Student: A lone lysine stands among leucines and methionines at this site on a STAS/SEC14 domain-containing protein from Hyphobacterium. The binder is a nanobody, numbered sequentially rather than by an antibody scheme.

Target: MPCTIRYLPEHNVFEMRTHGKMTVDEIAAYIPDCMARPEWNEDSQILGIASADADFSDFTIQGYSDVLIPAMVQARAGKYKGLKEAILVEKDLDLAIIKLFEMMATSGPDLKCCVFRDRDEAIAWLTSGD

Starting nanobody: QVQLVESGGGLVQAGGSLRLSCAASGYTSSIYTMGWFRQAPGKEREGVAAMAVKVDYTLYADSVKGRFTISRDKGKNTVYLQMDSLKPEDTATYYCAASDGRSRNLFRFQWGQGTQVTVSS

Predicted structure:
């Protein structure tokens, strides 16, 4: 499995680390997998990590729009509307690719989803009141 | 703050070409992405072409691949959309958008006012 989930109780953060080749469907499925964990609560936040060996070459604009964006919207339904997702990338090319997919697929809502190169900055944002 | 002004729209016959320009001001050298969207009456706004300016990486909607080309001029802070082999279904208002590097939010963009492209049969 190219993605692992780890709970960080000191921050109430679910860490999703991805490795190797991934699909949009696999990424979209990890959000509900986090939320199904017994530690999950209405104040929980998500840290997604694209490891240096992560491979997004199978992503398409259509898959991003039709699968991933709706999954992110659905996760915020009801009492989870304040859910934040930080995406930590370990290389500059992945930062550019993620921002570009988000731009091209944007026909939807303004979600609390931000991208980072520094883990401490990501955690600080996830735990802030912003 | 980044301000975006589009130009180059107009009326053109099917099979023709147009070149859209987007002049950006307020850059702080931290612009990460710029792109073009379009919206036809009664339809949702859709992405057309976008560029990650720091790494010269581009994406295109399938409907325009091979016909449209996004490019930029670093010296002028201008992004272009070359539209060739135009079809009536390309008729829409075309908008420029940008995301600067100070904004970490993936879903926030600065938008231009739009420029009309009309392709006649």

Tutor: Every structure and outcome here is computed, not measured. Each variant alters the template, meaning the best binder so far.

Student: What's the likely effect of M34F with L106I?

Tutor: Likely a loss in binding. In the template, CDR1's Met34 grazes target Met103, while CDR3's Leu106 rests against target Lys99, Glu102 and Val115 and pairs backbones with Cys113. Branching near the backbone might disturb that pairing, but the variant has no reliable pose to check.

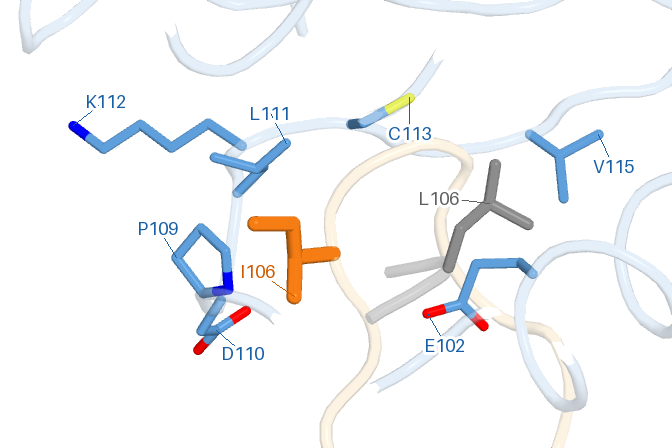
L106I is overlaid on the earlier pose near target Glu102, Cys113 and Val115, with the old side chain gray, the new orange and the target blue. The close-ups each come from a single predicted structure, whose polar contacts are dashed; the discussion ignores those that don't recur across predictions.

Student: Do A52G, S103M, R104Q and R108K damage the interface?

Tutor: Yes, binding likely suffers. Binder Ala52 meets target Ala96 and Leu100, binder Ser103's backbone hydrogen-bonds to target Lys99, and binder Arg104 lies against target Cys114 and Phe116. Binder Arg108 has no steady partner. The variant cannot be placed confidently, so the cause stays open.

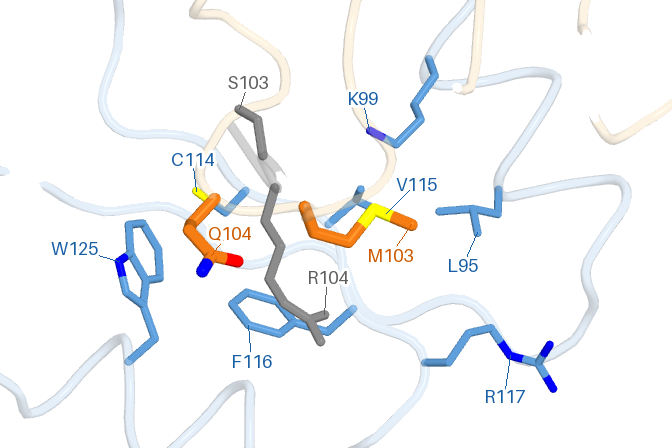
S103M and R104Q are overlaid on the earlier pose near target Lys99, Cys114 and Phe116.

Student: Say we engineer in L106G and F109W. Gain, loss, or no real change?

Tutor: A predicted loss, without a dependable pose. Glycine removes the leucine's packing surface, and tryptophan may crowd the spot where binder Phe109 meets target Met103 and Thr106.

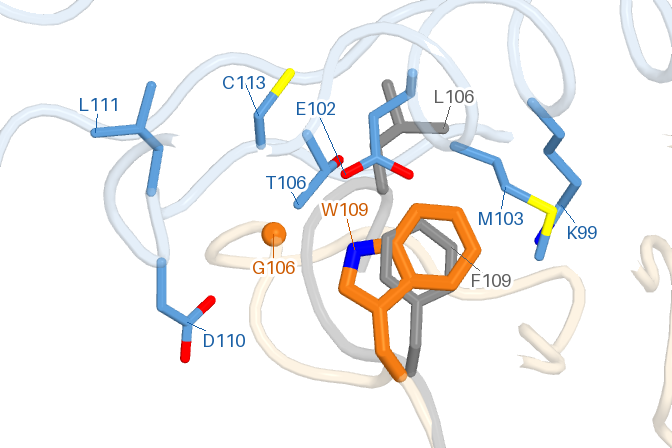
L106G and F109W are overlaid on the earlier pose near target Glu102, Met103 and Thr106.

Student: Judge the Y57D variant: does binding drop?

Tutor: Yes, it is predicted to drop. Tyr57, in CDR2, covers target Ile97 and Leu100. The new pose is uncertain, but a short, charged aspartate is plausibly a poor cover for these hydrophobic side chains.

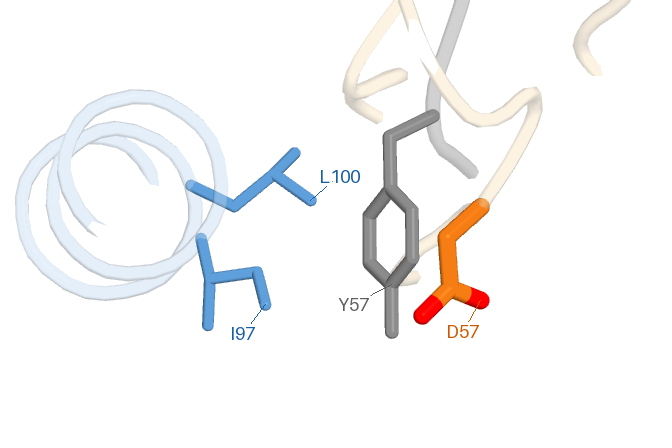
Y57D is shown beside target Ile97 and Leu100.

Student: What should we expect from R104L, N105V, L106H and F109Y?

Tutor: Likely weaker binding. The original CDR3 residues reach from the target's strand at Cys114, Val115 and Phe116 to its helix at Met103. With no trustworthy new pose, I cannot separate the four effects.

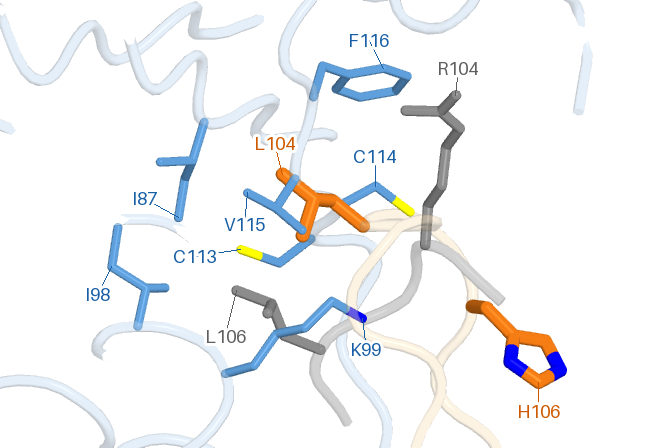
R104L and L106H are overlaid on the earlier pose near target Cys114, Val115 and Phe116.

Student: Can you tell me whether A50G damages the interface?

Tutor: No, it likely benefits binding, and this becomes the template. CDR2's Ala50 sits against target Met104, whereas glycine only brushes Leu100 and Met104. Removing the methyl group may let the target's helix settle more comfortably.

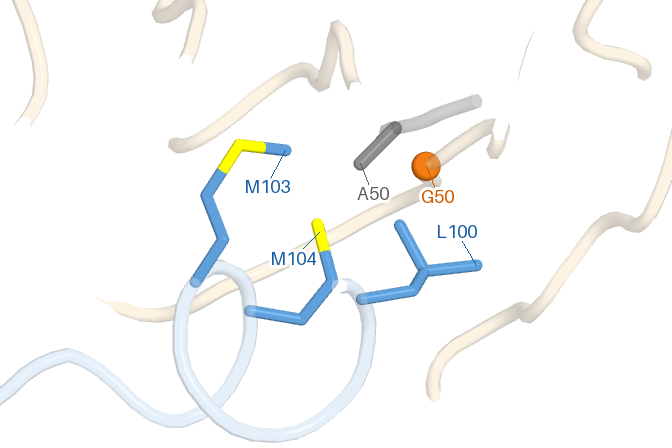
A50G is shown beside target Leu100, Met103 and Met104.

Student: Suppose we introduce Y32F, G50A, K54N and N105G. Gain or loss?

Tutor: A modelled loss. Binder residue 32 moves from target Lys99 to Leu95 and Ala96, and the restored Ala50 presses on target Leu100 and Met104. Binder positions 54 and 105 touch little or nothing either way. CDR3 loses packing on target Ile98 and Lys99 and a backbone bond to Val115, which may outweigh new packing on Cys113.

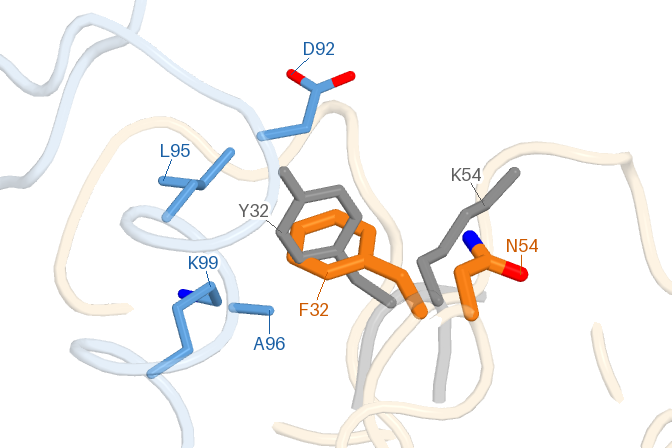
Y32F and K54N appear near target Leu95, Ala96 and Lys99, with the old binder overlaid on the new pose.

Student: Judge L106H with F109Y: does binding drop?

Tutor: No, predicted binding climbs sharply, and both join the template. Binder residue 106 leaves its old partners to pack against and hydrogen-bond with target Asp110. Binder Tyr109 keeps the contact with target Met103 and bonds to the Glu102 backbone, presumably through its hydroxyl. These gains apparently outweigh lost backbone bonds to target Lys99 and Val115. The same pair loses alongside R104L and N105V on the Ala50 template, so context matters.

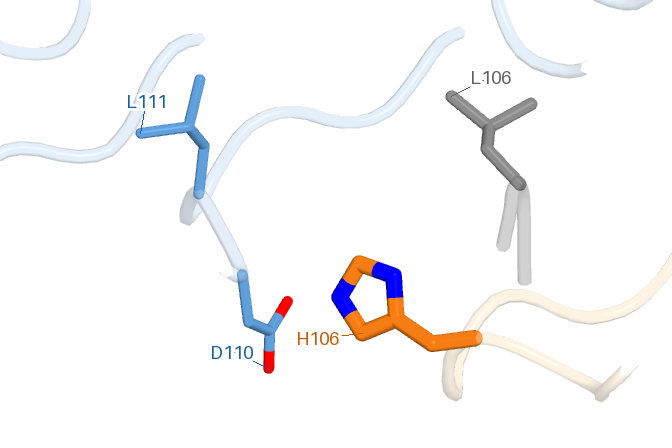
L106H appears near target Asp110 and Leu111, with the old binder overlaid on the new pose.

Student: What's the likely effect of Y32E, T33I, G50A and R104P?

Tutor: Likely a large loss in binding. Binder Glu32 trades tyrosine's packing on target Ala96 and Lys99 for a salt bridge to that lysine. Binder Ile33 broadens its helix contacts, and Pro104 reaches target Trp125. Binder Ala50 meets target Met104, which framework Phe37 loses. The missing ring and restored methyl are both suspects.

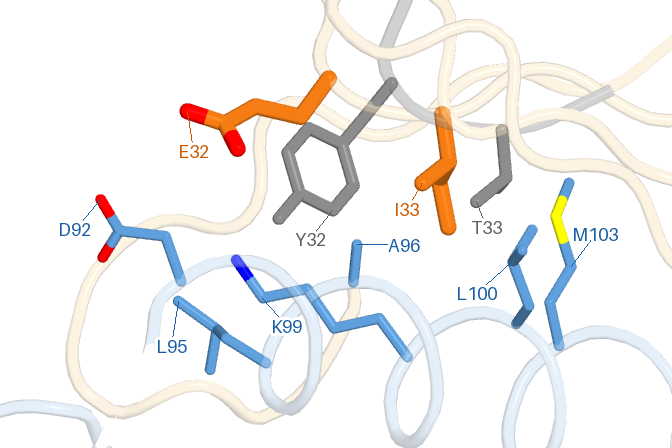
T33I and Y32E are shown beside target Ala96, Lys99 and Leu100.

Student: Would A52D, Y57W, T58D and L59Y harm the interface?

Tutor: Yes, binding likely suffers badly, and no convincing pose emerges. In the template, binder Tyr57 covers target Ile97, and binder Leu59 fits against target Ile61, Leu100 and Phe101. Binder Ala52 and Thr58 skim target Leu100. Added charge and bulk probably suit this oily patch poorly.

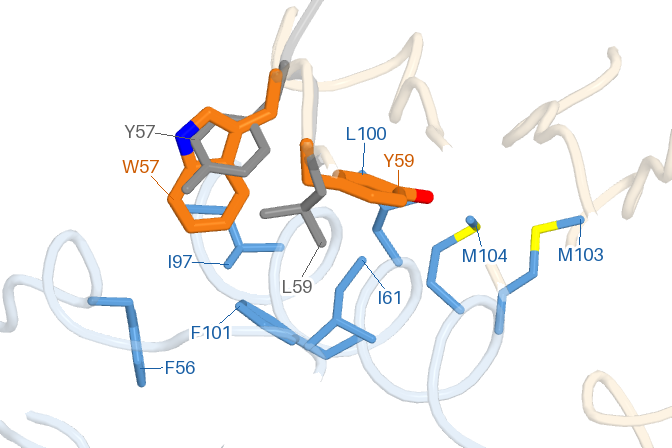
L59Y and Y57W are overlaid on the earlier pose near target Ile61, Ile97 and Phe101.

Student: Say we make M34L and G50F. Which way does binding go?

Tutor: A large predicted loss. Binder residue 34 gives up its faint contacts, while Phe50 packs against target Met103 and Met104. Packing also increases elsewhere, so contacts alone don't explain this. Perhaps the ring fills space the helix needs.

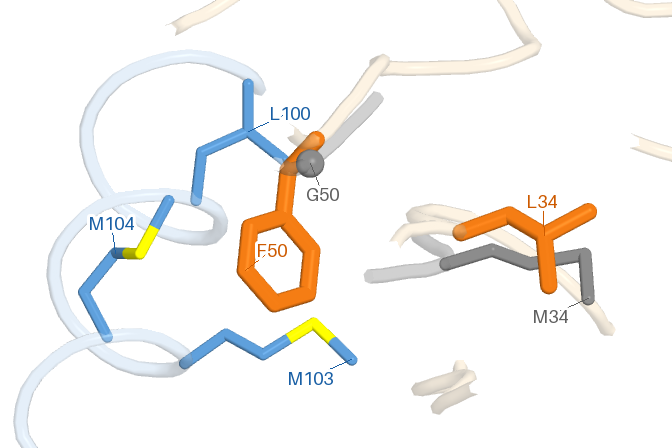
G50F and M34L are shown beside target Leu100, Met103 and Met104.

Student: Judge T33I, M34I, G101D and S103P: does binding fall?

Tutor: No, it is expected to climb, and all four enter the template. Binder Ile33 extends threonine's contact with target Leu100 to Lys99 and Met103, and binder Pro103 leaves serine's light touch on target Lys99 for Cys114 and Phe116. Binder Ile34 stays peripheral. A backbone bond to target Lys99 passes from binder position 101 to Asp100, and framework Gly47 pairs backbones with target Met104, though binder Tyr109 loses its hydrogen bond. Extra hydrophobic packing may help, but no substitution is isolated, and T33I also occurs in a losing variant.

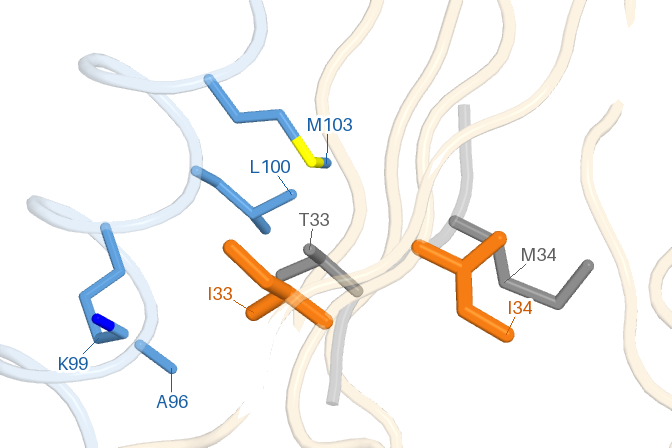
T33I and M34I are shown beside target Lys99, Leu100 and Met103.

Student: What are G35M and A98M likely to do?

Tutor: Likely weaken binding greatly. Binder Gly35 and Ala98 both sit just within reach of target Met103. Two long methionines may leave it no room, though there is no credible pose to confirm that.

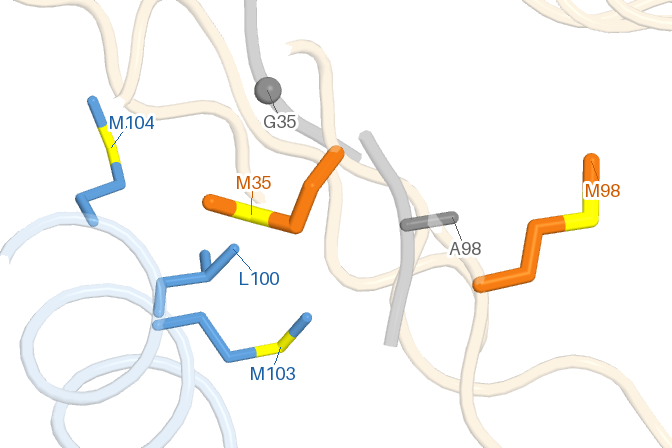
G35M and A98M are shown beside target Leu100, Met103 and Met104.

Student: Does D100V damage the interface?

Tutor: Yes, binding likely suffers. Binder positions 100 and 102 both lose backbone bonds to target Lys99, and binder Pro103 leaves target Phe116, although binder Asn105 gains a bond to target Cys113. Since the lost bonds use the backbone, aspartate may work by shaping CDR3.

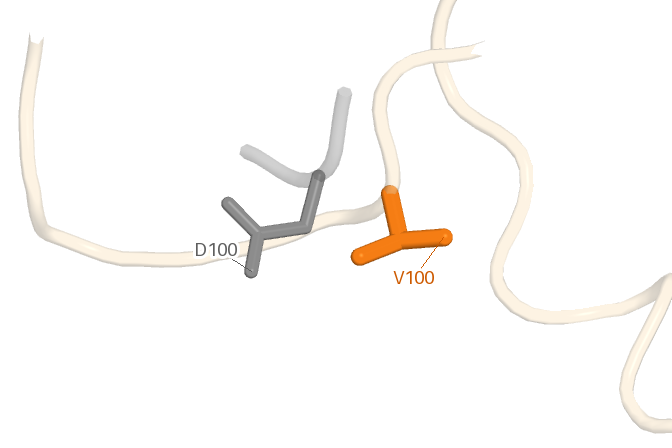
D100V is shown with no target residue close enough to draw.

Student: Say we build in Y57W, L59A, A97I and R108P. Gain, loss, or neither?

Tutor: A large computed loss. Shortened to alanine, binder residue 59 keeps target Ile61 but loses Leu100, Phe101 and Met104, a plausible cause. Binder Trp57 swaps target Leu93 for Phe101, binder Ile97 engages target Met103 more fully, and binder position 108 still has no steady contact.

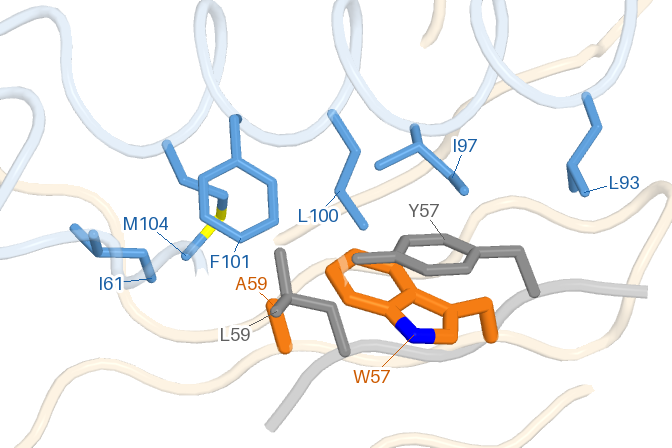
Y57W and L59A are shown beside target Ile61, Leu100 and Phe101.

Student: Judge Y32I, G50W, Y57M and N105W: does binding drop?

Tutor: Yes, predicted binding drops steeply, and the pose shifts. Binder Ile32 retains only target Leu95, binder Met57 loses target Leu100, and binder Trp105 leaves target Cys114. Binder Trp50 reaches target Ile61, Leu100 and Met104, but its bulk may displace the helix, since the bond from binder Gly47 disappears.

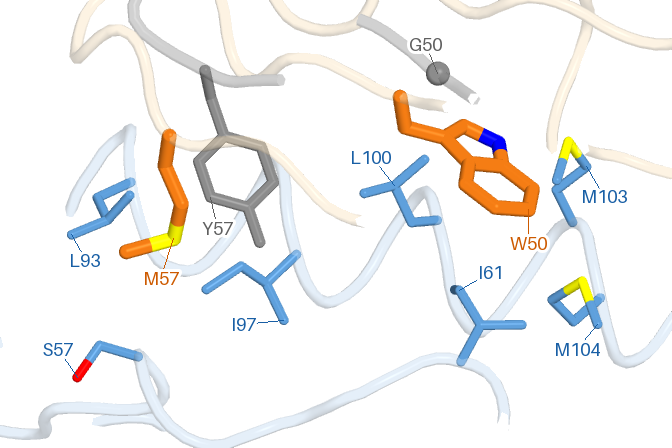
Y57M and G50W are shown beside target Ile61, Ile97, Leu100 and Met104.

Student: What's the likely effect of Y57G?

Tutor: Likely a large loss in binding. The binder's tyrosine spans target Leu93, Ile97 and Leu100, whereas glycine hardly reaches Leu100. Binder Gly47 again loses its bond. Together with Y57D, this suggests the ring's broad surface matters.

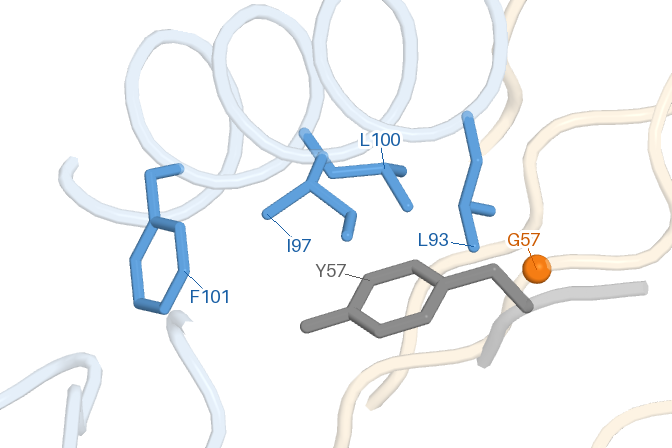
Y57G is shown beside target Leu93, Ile97 and Leu100.

Student: Would Y32D, G35S, V55A and R108Y damage the interface?

Tutor: Yes, binding likely suffers greatly. Binder Asp32 forms a salt bridge with target Lys99 but forfeits tyrosine's packing and its bond to target Asp92. Binder Ala55 retreats from target Leu93, binder Ser35 presses on target Met103, and binder Tyr108 finds no steady partner. The binder's Gly47 bond goes too. Charge pairing apparently cannot repay these combined changes.

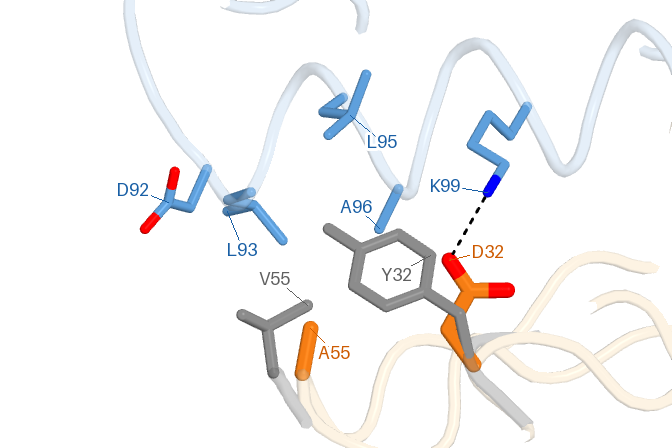
Y32D and V55A are shown beside target Asp92, Leu93 and Lys99.

Student: Which design comes out best?

Tutor: The template carrying T33I, M34I, A50G, G101D, S103P, L106H and F109Y. It is predicted to bind far better than the start, with a confidently modelled interface.

Final nanobody: QVQLVESGGGLVQAGGSLRLSCAASGYTSSIYIIGWFRQAPGKEREGVAGMAVKVDYTLYADSVKGRFTISRDKGKNTVYLQMDSLKPEDTATYYCAASDDRPRNHFRYQWGQGTQVTVSS

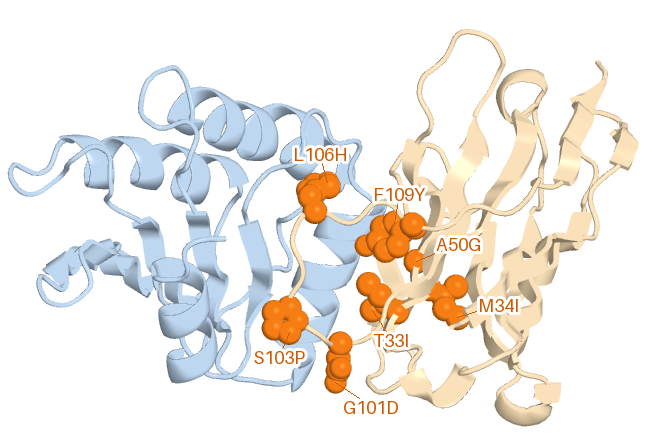
The final complex shows the target in pale blue and the binder in pale orange, with side chains that differ from the start as orange spheres.

Student: So what does this target want from a binder?

Tutor: The predictions favor hydrophobic cover along its helix from Leu93 to Met104. On the binder, that means aromatic rings at 32, 37, 57 and 109, and aliphatic side chains at 33, 55 and 59. They also favor a CDR3 that offers backbone bonds from Asp100 and Arg102 to target Lys99, sets Pro103 against the target's strand, and carries His106 together with Tyr109.

The target's Met103 and Met104 seem to need room, so keep binder position 50 glycine, and probably 35 and 98 small. Avoid stripping the ring from binder position 57. On the less direct evidence of combined substitutions, also avoid shortening binder Leu59 or trading Tyr32 for a salt bridge.